The nanobody studied here covered a helical surface of the flagellar protein FliT from Desulfitobacterium, where hydrophobic side chains lay among charged and polar ones. Every structure, and every gain, loss or neutral effect described below, was a computational estimate rather than a measurement.

Target sequence: MTEKTPESLWQDYLFLTKEMLKFLDKKDMELFHDLMSQRERMQTLIEETPDQGFRSSPEGRKLLTEIQGEDQILMSHFQATHSKAKHHHQVAEAYSGGNQRPVNHRNWVR

Starting nanobody: QVQLVESGGGSVQAGGSLRLSCAASGNIDSIKTIGWFRQGPGKEREGVASISTRLDRTYYTDSVKGRFTISQDNAKNTIYLQMNSLKPEDTAMYFCAGRELYLLGGMSPSRYAYWGRGTQVTVSS

Structure prediction before any mutation:
Amino acid sequence: MTEKTPESLWQDYLFLTKEMLKFLDKKDMELFHDLMSQRERMQTLIEETPDQGFRSSPEGRKLLTEIQGEDQILMSHFQATHSKAKHHHQVAEAYSGGNQRPVNHRNWVR
Amino acid sequence: QVQLVESGGGSVQAGGSLRLSCAASGNIDSIKTIGWFRQGPGKEREGVASISTRLDRTYYTDSVKGRFTISQDNAKNTIYLQMNSLKPEDTAMYFCAGRELYLLGGMSPSRYAYWGRGTQVTVSS
Repeated sequence: MTEKTPESLWQDYLFLTKEMLKFLDKKDMELFHDLMSQRERMQTLIEETPDQGFRSSPEGRKLLTEIQGEDQILMSHFQATHSKAKHHHQVAEAYSGGNQRPVNHRNWVR
Repeated sequence: QVQLVESGGGSVQAGGSLRLSCAASGNIDSIKTIGWFRQGPGKEREGVASISTRLDRTYYTDSVKGRFTISQDNAKNTIYLQMNSLKPEDTAMYFCAGRELYLLGGMSPSRYAYWGRGTQVTVSS
């Protein structure tokens, strides 16, 4: 039995996607990025492996639909984290202008 | 280079317990999953259990689930296999193996890059 069937490779991809979401939510960004790197390597291996009709099969379509769903959730959680960081940064900059720092506040220096 | 060294094998009567150790040394940061494999007389090498400690995940084959426990000593880079309720069918050479991916299931020997030399477990009836 080969150990690189299309189904097994896509199942591994799904596993890594779910773990990425888990550690994104735990804010372990080092592990999140390491998992993402492995998922990228899995994608390369999938591209190098003959599909043998798997993606168009009922089993393949079901698995890929699940992967797409998990990836959409992952992207939504990532964007929410990214958006919060962006909002906080924008608020801080606005207050630096009016409440301007000490940065240097320099002037007040700030 | 990575080195894996097993210890703790021996002879025990059926129903007994043994604890195997796998000490990892060298460039161990590259190892993401460690598994225990075994090879009985006249049989193919088969997976037993695996652990990915960064993920806090473990995997067990059905034949050992509930009887064996895989764990890690965080202080020593050592992976343990606690084997309880041992049966004569558990008699085998036990191998520690490592891989650079976080994947735990589908324990085919060909998916593992690093191997120890093995430790013998003999369970008498």

Residues were numbered sequentially along each chain, not by an antibody scheme. Each candidate was made from, and compared with, the baseline, meaning the best design up to that point.

The first candidate carried G106S in CDR3, where the glycine had no steady target contact. Predicted binding was improved, and this became the baseline. The serine made no steady contact either, while the pose shifted and the binder's Ser108 and Ser110 lost hydrogen bonds to target Glu3. The contacts did not explain the gain.

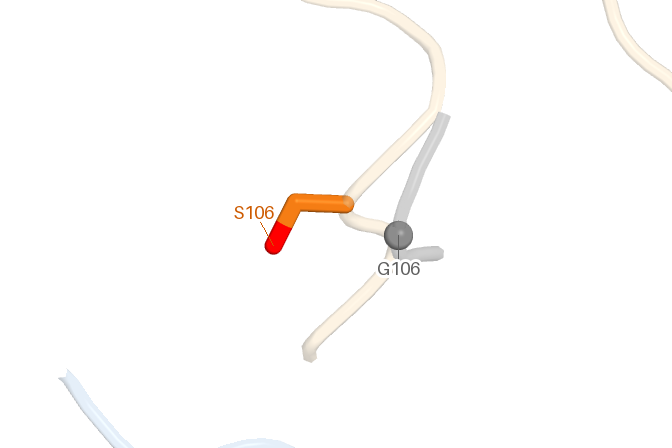
G106S, with no target residue near enough to draw; close-ups show old side chains in gray, new ones in orange and target residues in blue. In every panel, a dashed line is a polar contact in that particular model; the description keeps to bonds found in a majority of the models.

The next candidate combined S52L in CDR2 with G105F and S108G in CDR3. Only Ser108 had touched the target, grazing its Met1 and Thr2. The set was predicted to be helpful and was carried forward. In a shifted pose, Leu52 packed against target Phe15, and Phe105 lay against target Gln11, Asp12 and Phe15, with a backbone hydrogen bond to Asp12. Gly108 made no steady contact. Fuller burial of the target's Phe15 ring was a plausible cause, although no substitution was isolated.

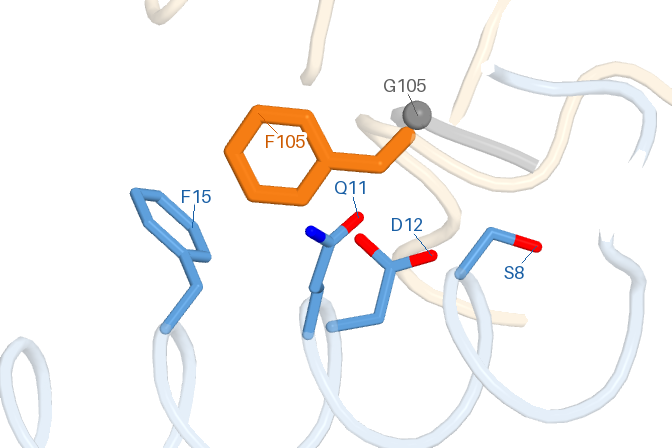
G105F with target Ser8, Gln11, Asp12 and Phe15, the old binder laid onto the new pose.

L104P replaced a CDR3 leucine that packed on target Phe15 and formed a backbone hydrogen bond to target Asp12. Predicted binding was greatly reduced. The proline touched both residues but lost the hydrogen bond, and the binder's Phe105 lost contact with target Gln11. Proline has no backbone NH to donate, which probably contributed.

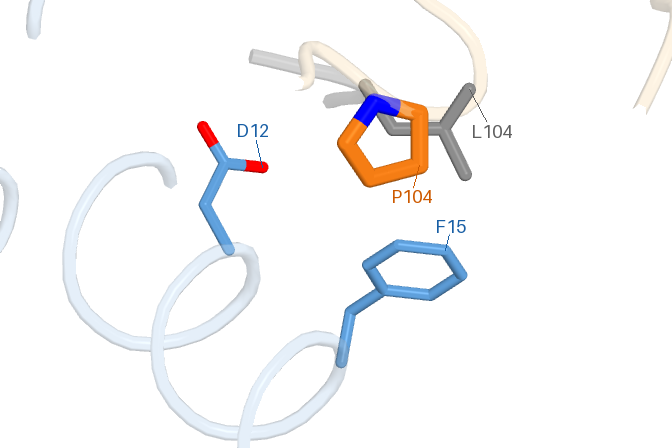
L104P with target Asp12 and Phe15.

Y59G in CDR2 was tested with L101Y and F105M in CDR3. Tyr59 had no steady contact, Leu101 packed on target Arg41, and Phe105 covered target Gln11, Asp12 and Phe15. Together they were predicted to be harmful. Tyr101 hydrogen-bonded to target Arg41 and reached target Leu45, but Met105 no longer packed on Phe15. Losing that aromatic pairing may have mattered, though either other substitution could have shared the blame.

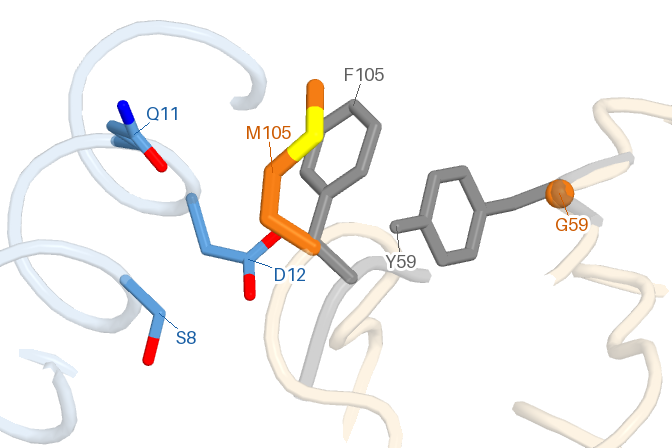
F105M and Y59G with target Ser8, Gln11 and Asp12, the old binder laid onto the new pose.

D29S altered a CDR1 aspartate with no steady target contact. Predicted binding was essentially unchanged, and the baseline was kept. The serine also stayed clear of the target, suggesting that this charge mattered little to the interface.

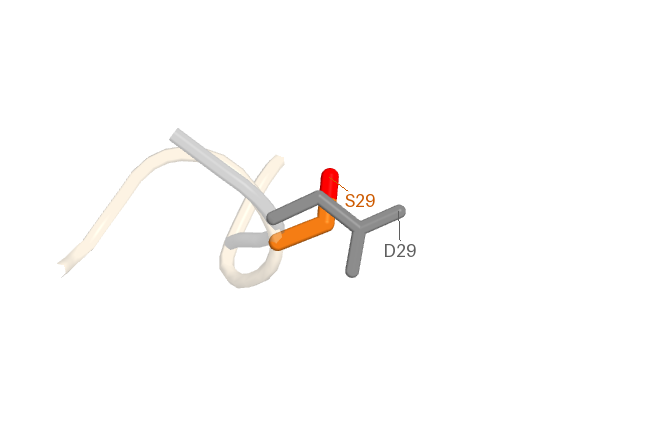
D29S, with no target residue near enough to draw.

Y112W enlarged a CDR3 residue that likewise lacked steady contact. The substitution reduced predicted binding. The tryptophan gained no contact of its own, and although some appeared elsewhere, the binder's Lys32 lost packing on target Gln38 and its Leu55 on target Phe15. The effect was presumably indirect.

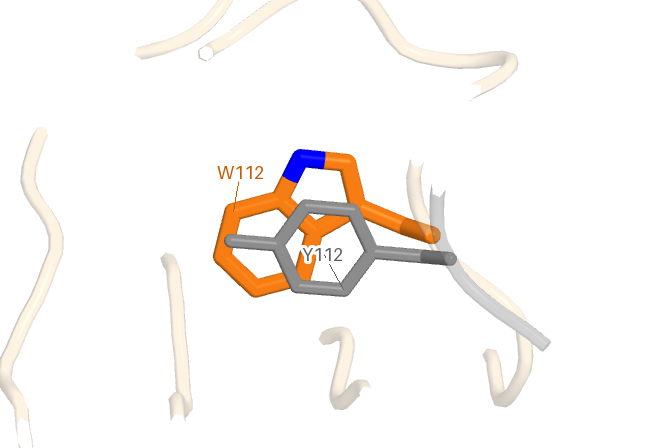
Y112W, with no target residue near enough to draw.

Y102T shortened a CDR3 tyrosine that packed on target Leu16, Leu35 and Gln38, hydrogen-bonded to target Asp34, and bonded to Gln38 through its backbone. This was predicted to be very harmful. The binder adopted a different pose, in which threonine still bonded to target Asp34 and Gln38 and touched Leu35, but did not reach Leu16. Hydrogen bonds apparently could not stand in for the ring's bulk and reach.

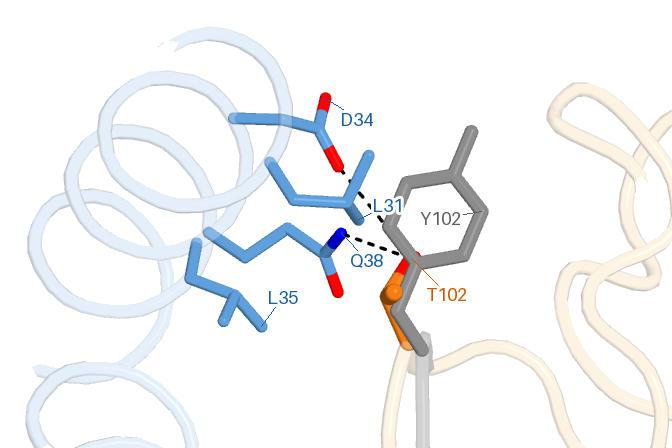
Y102T with target Leu31, Asp34, Leu35 and Gln38, the old binder laid onto the new pose.

In CDR2, L55S replaced a leucine resting on target Phe15, Phe23 and Leu31. Predicted binding was sharply reduced, and no reliable pose emerged. A small polar side chain probably left this hydrophobic patch poorly covered.

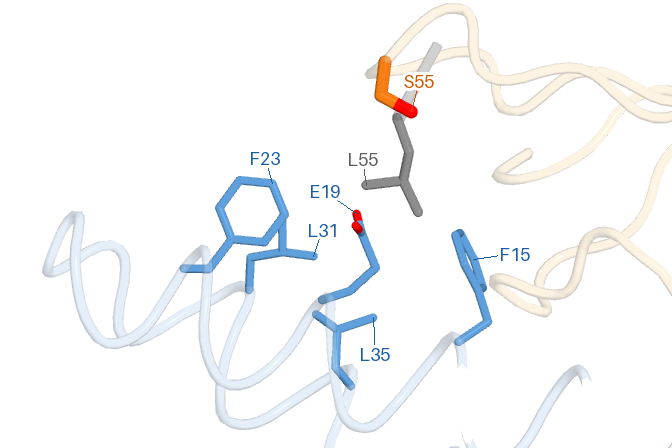
L55S with target Phe15, Glu19, Phe23, Leu31 and Leu35.

Another candidate joined K32R in CDR1 with Y102F and L104D. Lys32 formed a salt bridge with target Asp34 and packed on Gln38, Tyr102 spanned target Leu16, Leu35, Gln38 and Asp34, and Leu104 engaged target Asp12 and Phe15. The combination was predicted to be severely harmful, and the binder could not be placed with confidence. Loss of the tyrosine hydroxyl and a new negative charge beside target Asp12 were both possible causes.

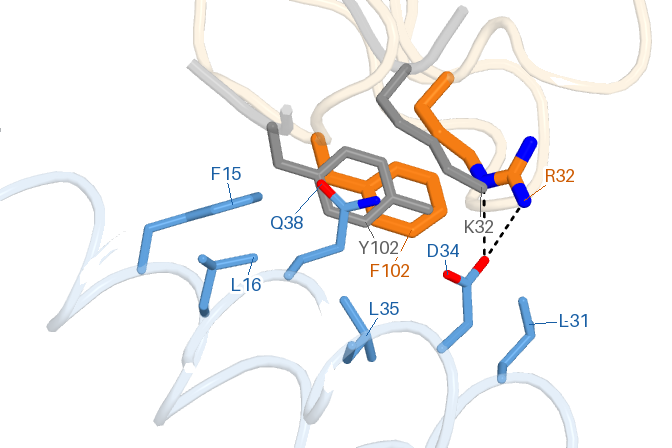
Y102F and K32R with target Phe15, Leu16, Leu31, Asp34, Leu35 and Gln38.

R57S in CDR2 was combined with the reversions F105G and S106G. Arg57 packed on target Phe15 and paired with target Glu19, despite lying near the like-charged Lys22. Phe105 covered target Gln11, Asp12 and Phe15, and Ser106, in the current baseline, hydrogen-bonded to target Ser8, Asp12 and the Leu9 backbone. Predicted binding was greatly reduced, with no dependable pose. Stripping away a salt bridge, aromatic packing and hydrogen bonds at once was probably too much.

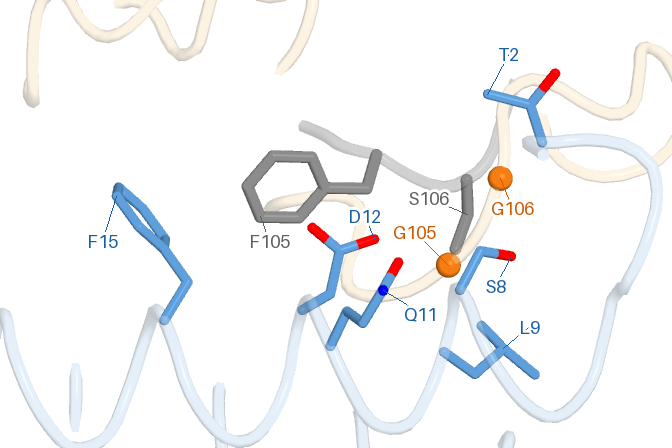
F105G and S106G with target Thr2, Ser8, Leu9, Gln11, Asp12 and Phe15, the variant laid onto the earlier design's pose.

R54P and L55M in CDR2 came next, together with L104I. Arg54 formed salt bridges with target Glu30 and Asp34 and packed on target Leu31, while both leucines touched target Phe15. The set was predicted to be very harmful, and the pose was uncertain. Proline removed the positive charge and may have distorted the loop, but the two milder substitutions could not be cleared.

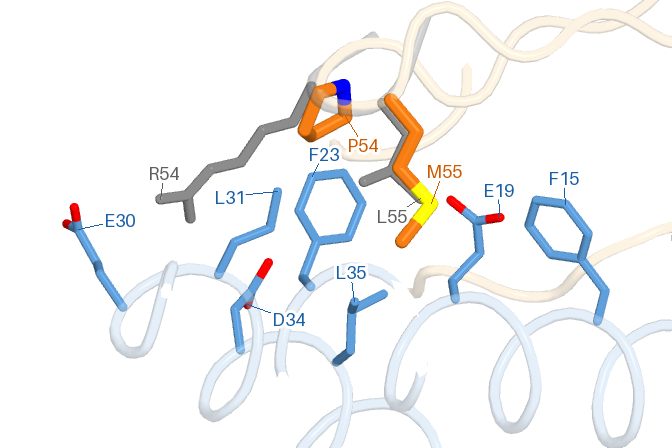
L55M and R54P with target Phe15, Glu19, Phe23, Glu30, Leu31, Asp34 and Leu35, the variant laid onto the earlier design's pose.

L101F changed only the leucine that packed on target Arg41. Predicted binding was reduced, even though the phenylalanine touched target Gln38, Arg41, Met42 and Leu45. The contacts did not account for the loss. Taken with the earlier candidate containing L101Y, the result hinted that an aromatic ring fitted poorly here.

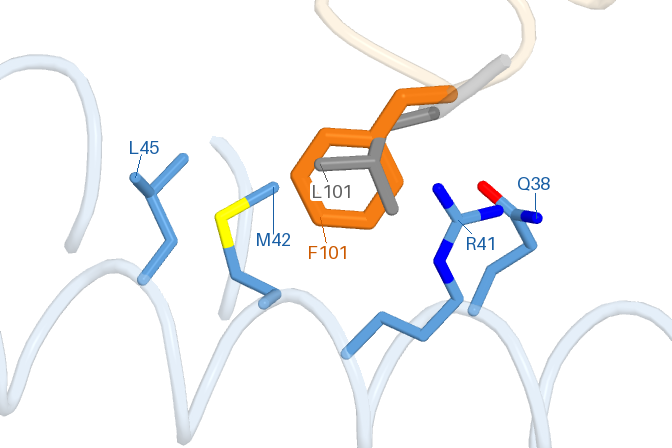
L101F with target Gln38, Arg41, Met42 and Leu45.

Y102Q returned to the tyrosine lying against target Leu16, Leu35 and Gln38 and bonded to Asp34. A large reduction in predicted binding followed, and no pose could be trusted. Glutamine can form hydrogen bonds but, like threonine, lacks the broad ring that seemed to suit the target's leucines.

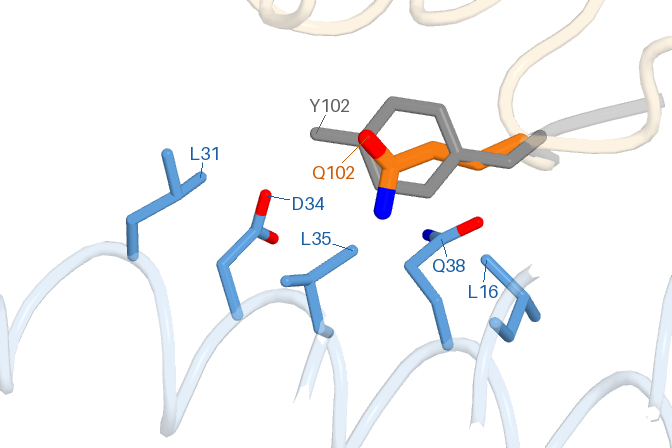
Y102Q with target Leu16, Leu31, Asp34, Leu35 and Gln38, the variant laid onto the earlier design's pose.

Y59S, F105W and R111A were introduced together. Tyr59 had no steady contact, Phe105 lay on target Gln11, Asp12 and Phe15, and Arg111 in CDR3 packed on target Leu9. They were predicted to be highly harmful, leaving the binder's placement unresolved. Tryptophan may have been too large, although both candidates that removed Tyr59 fared poorly, so a structural role for that residue remained possible.

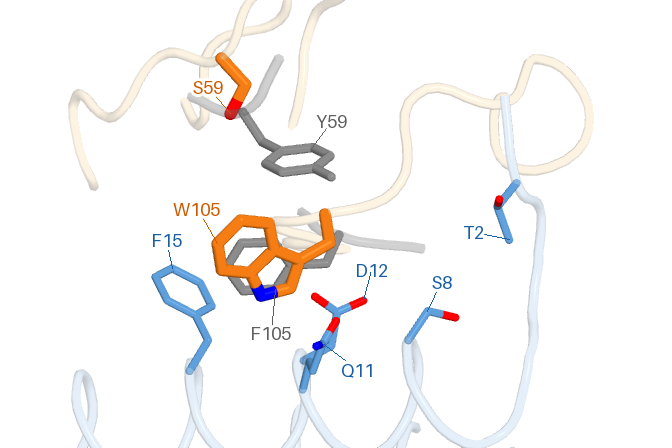
F105W and Y59S with target Thr2, Ser8, Gln11, Asp12 and Phe15.

R111L on its own replaced the arginine that packed on target Leu9. Predicted binding was improved, and the candidate became the baseline. The leucine packed on target Leu45 instead, while the binder's Leu103 lost contact with target Met42. An uncharged side chain of moderate size probably suited this hydrophobic spot better.

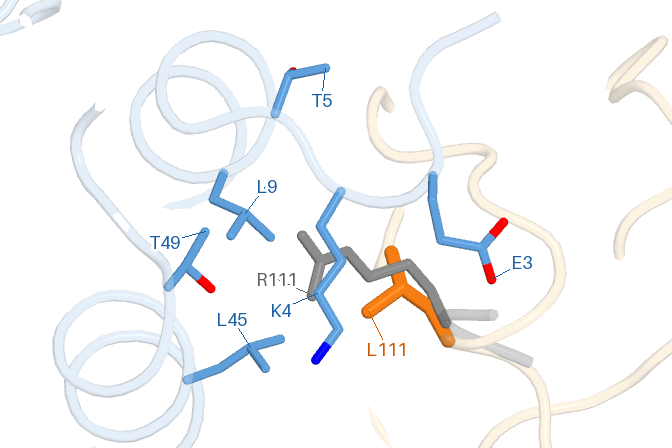
R111L with target Glu3, Lys4, Thr5, Leu9, Leu45 and Thr49.

S106L replaced the serine that hydrogen-bonded to target Ser8 and Asp12. It was predicted to be very harmful. Leucine packed on target Lys4, Ser8 and Leu9 and kept the backbone bond to Asp12, but lost the side-chain bonds. The pose shifted, and the binder's Arg54 lost its contacts with target Glu30 and Leu31. The site appeared to favor a small hydroxyl over added bulk.

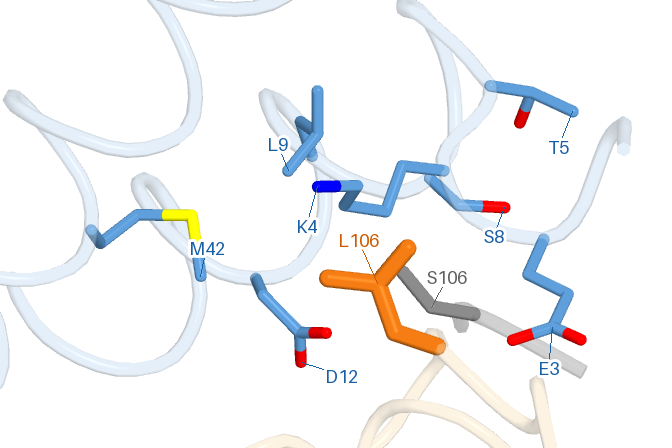
S106L with target Glu3, Lys4, Thr5, Ser8, Leu9, Asp12 and Met42.

R54Y, L55V and S106D altered the arginine paired with target Glu30 and Asp34, the leucine on target Phe15 and Leu31, and the serine bonded to target Ser8 and Asp12. Predicted binding was greatly reduced. In a shifted pose, Tyr54 only brushed target Leu31, and Val55 packed on target Phe23 instead. Asp106 still bonded to target Ser8 but lost the side-chain bond to Asp12. Lost salt bridges and repulsion between the aspartates may both have contributed.

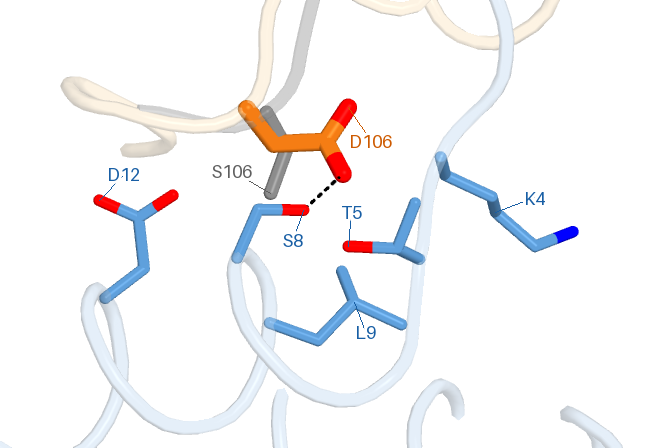
S106D with target Lys4, Thr5, Ser8, Leu9 and Asp12.

L52F was tested with G108R and P109T in CDR3. Leu52 packed on target Phe15, and the other two had no steady contact. The combination was predicted to be strongly harmful. Phe52 still touched target Phe15 and Arg108 reached target Thr5, but the binder's Leu104 lost its packing on Phe15, and its Arg54 the salt bridge to target Glu30. Crowding around Phe15, or a reshaped loop after removal of glycine and proline, could have been responsible.

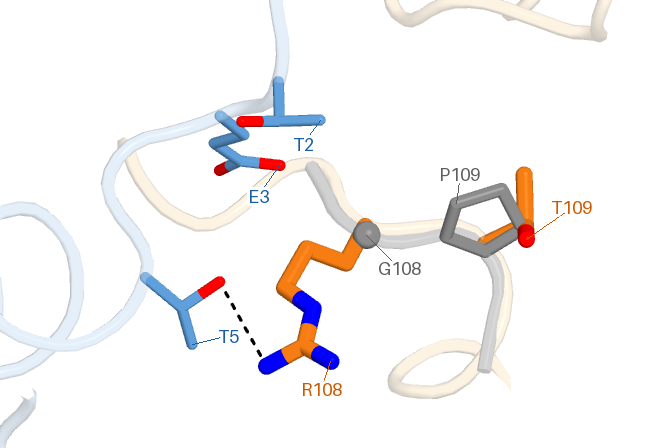
G108R and P109T with target Thr2, Glu3 and Thr5.

The best design overall was the R111L candidate, which also carried S52L, G105F, G106S and S108G. Its predicted binding was greatly improved over the starting nanobody, and its interface was modelled with confidence.

Final nanobody: QVQLVESGGGSVQAGGSLRLSCAASGNIDSIKTIGWFRQGPGKEREGVASILTRLDRTYYTDSVKGRFTISQDNAKNTIYLQMNSLKPEDTAMYFCAGRELYLLFSMGPSLYAYWGRGTQVTVSS

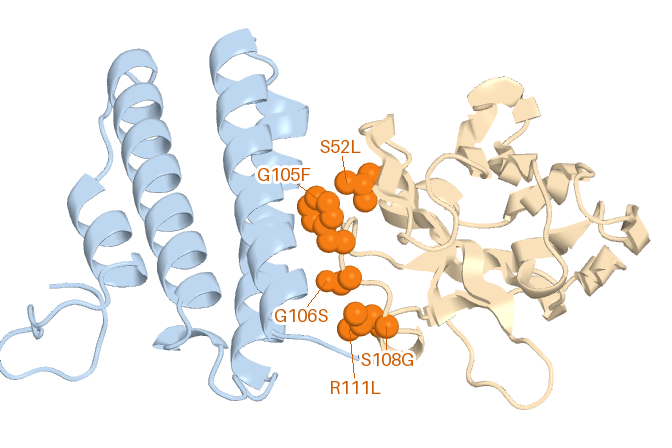
The whole final complex, with the target in pale blue, the binder in pale orange and side chains that differ from the start as orange spheres.

The predictions favored a binder that surrounded target Phe15 with hydrophobic side chains, supplied by Leu52, Leu55, Leu104 and Phe105. They favored tyrosine at binder position 102, reaching target Leu16 and Leu35 while bonding to Asp34, and leucine at positions 101 and 111, against target Met42 and Leu45 respectively. On the polar side, the binder's Ser106 and the backbone of positions 104 to 106 engaged target Asp12. Its Lys32, Arg54 and Arg57 met target Asp34, Glu30 and Glu19, although these three were never substituted alone.

The predictions disfavored small polar residues at binder position 55, polar replacements for the ring at 102, proline at 104, and larger side chains at 101, 106 and 112. Touching more of the target was no advantage in itself, and the favored design added hydrophobic packing while keeping the hydrogen bonds to target Asp12 and Asp34.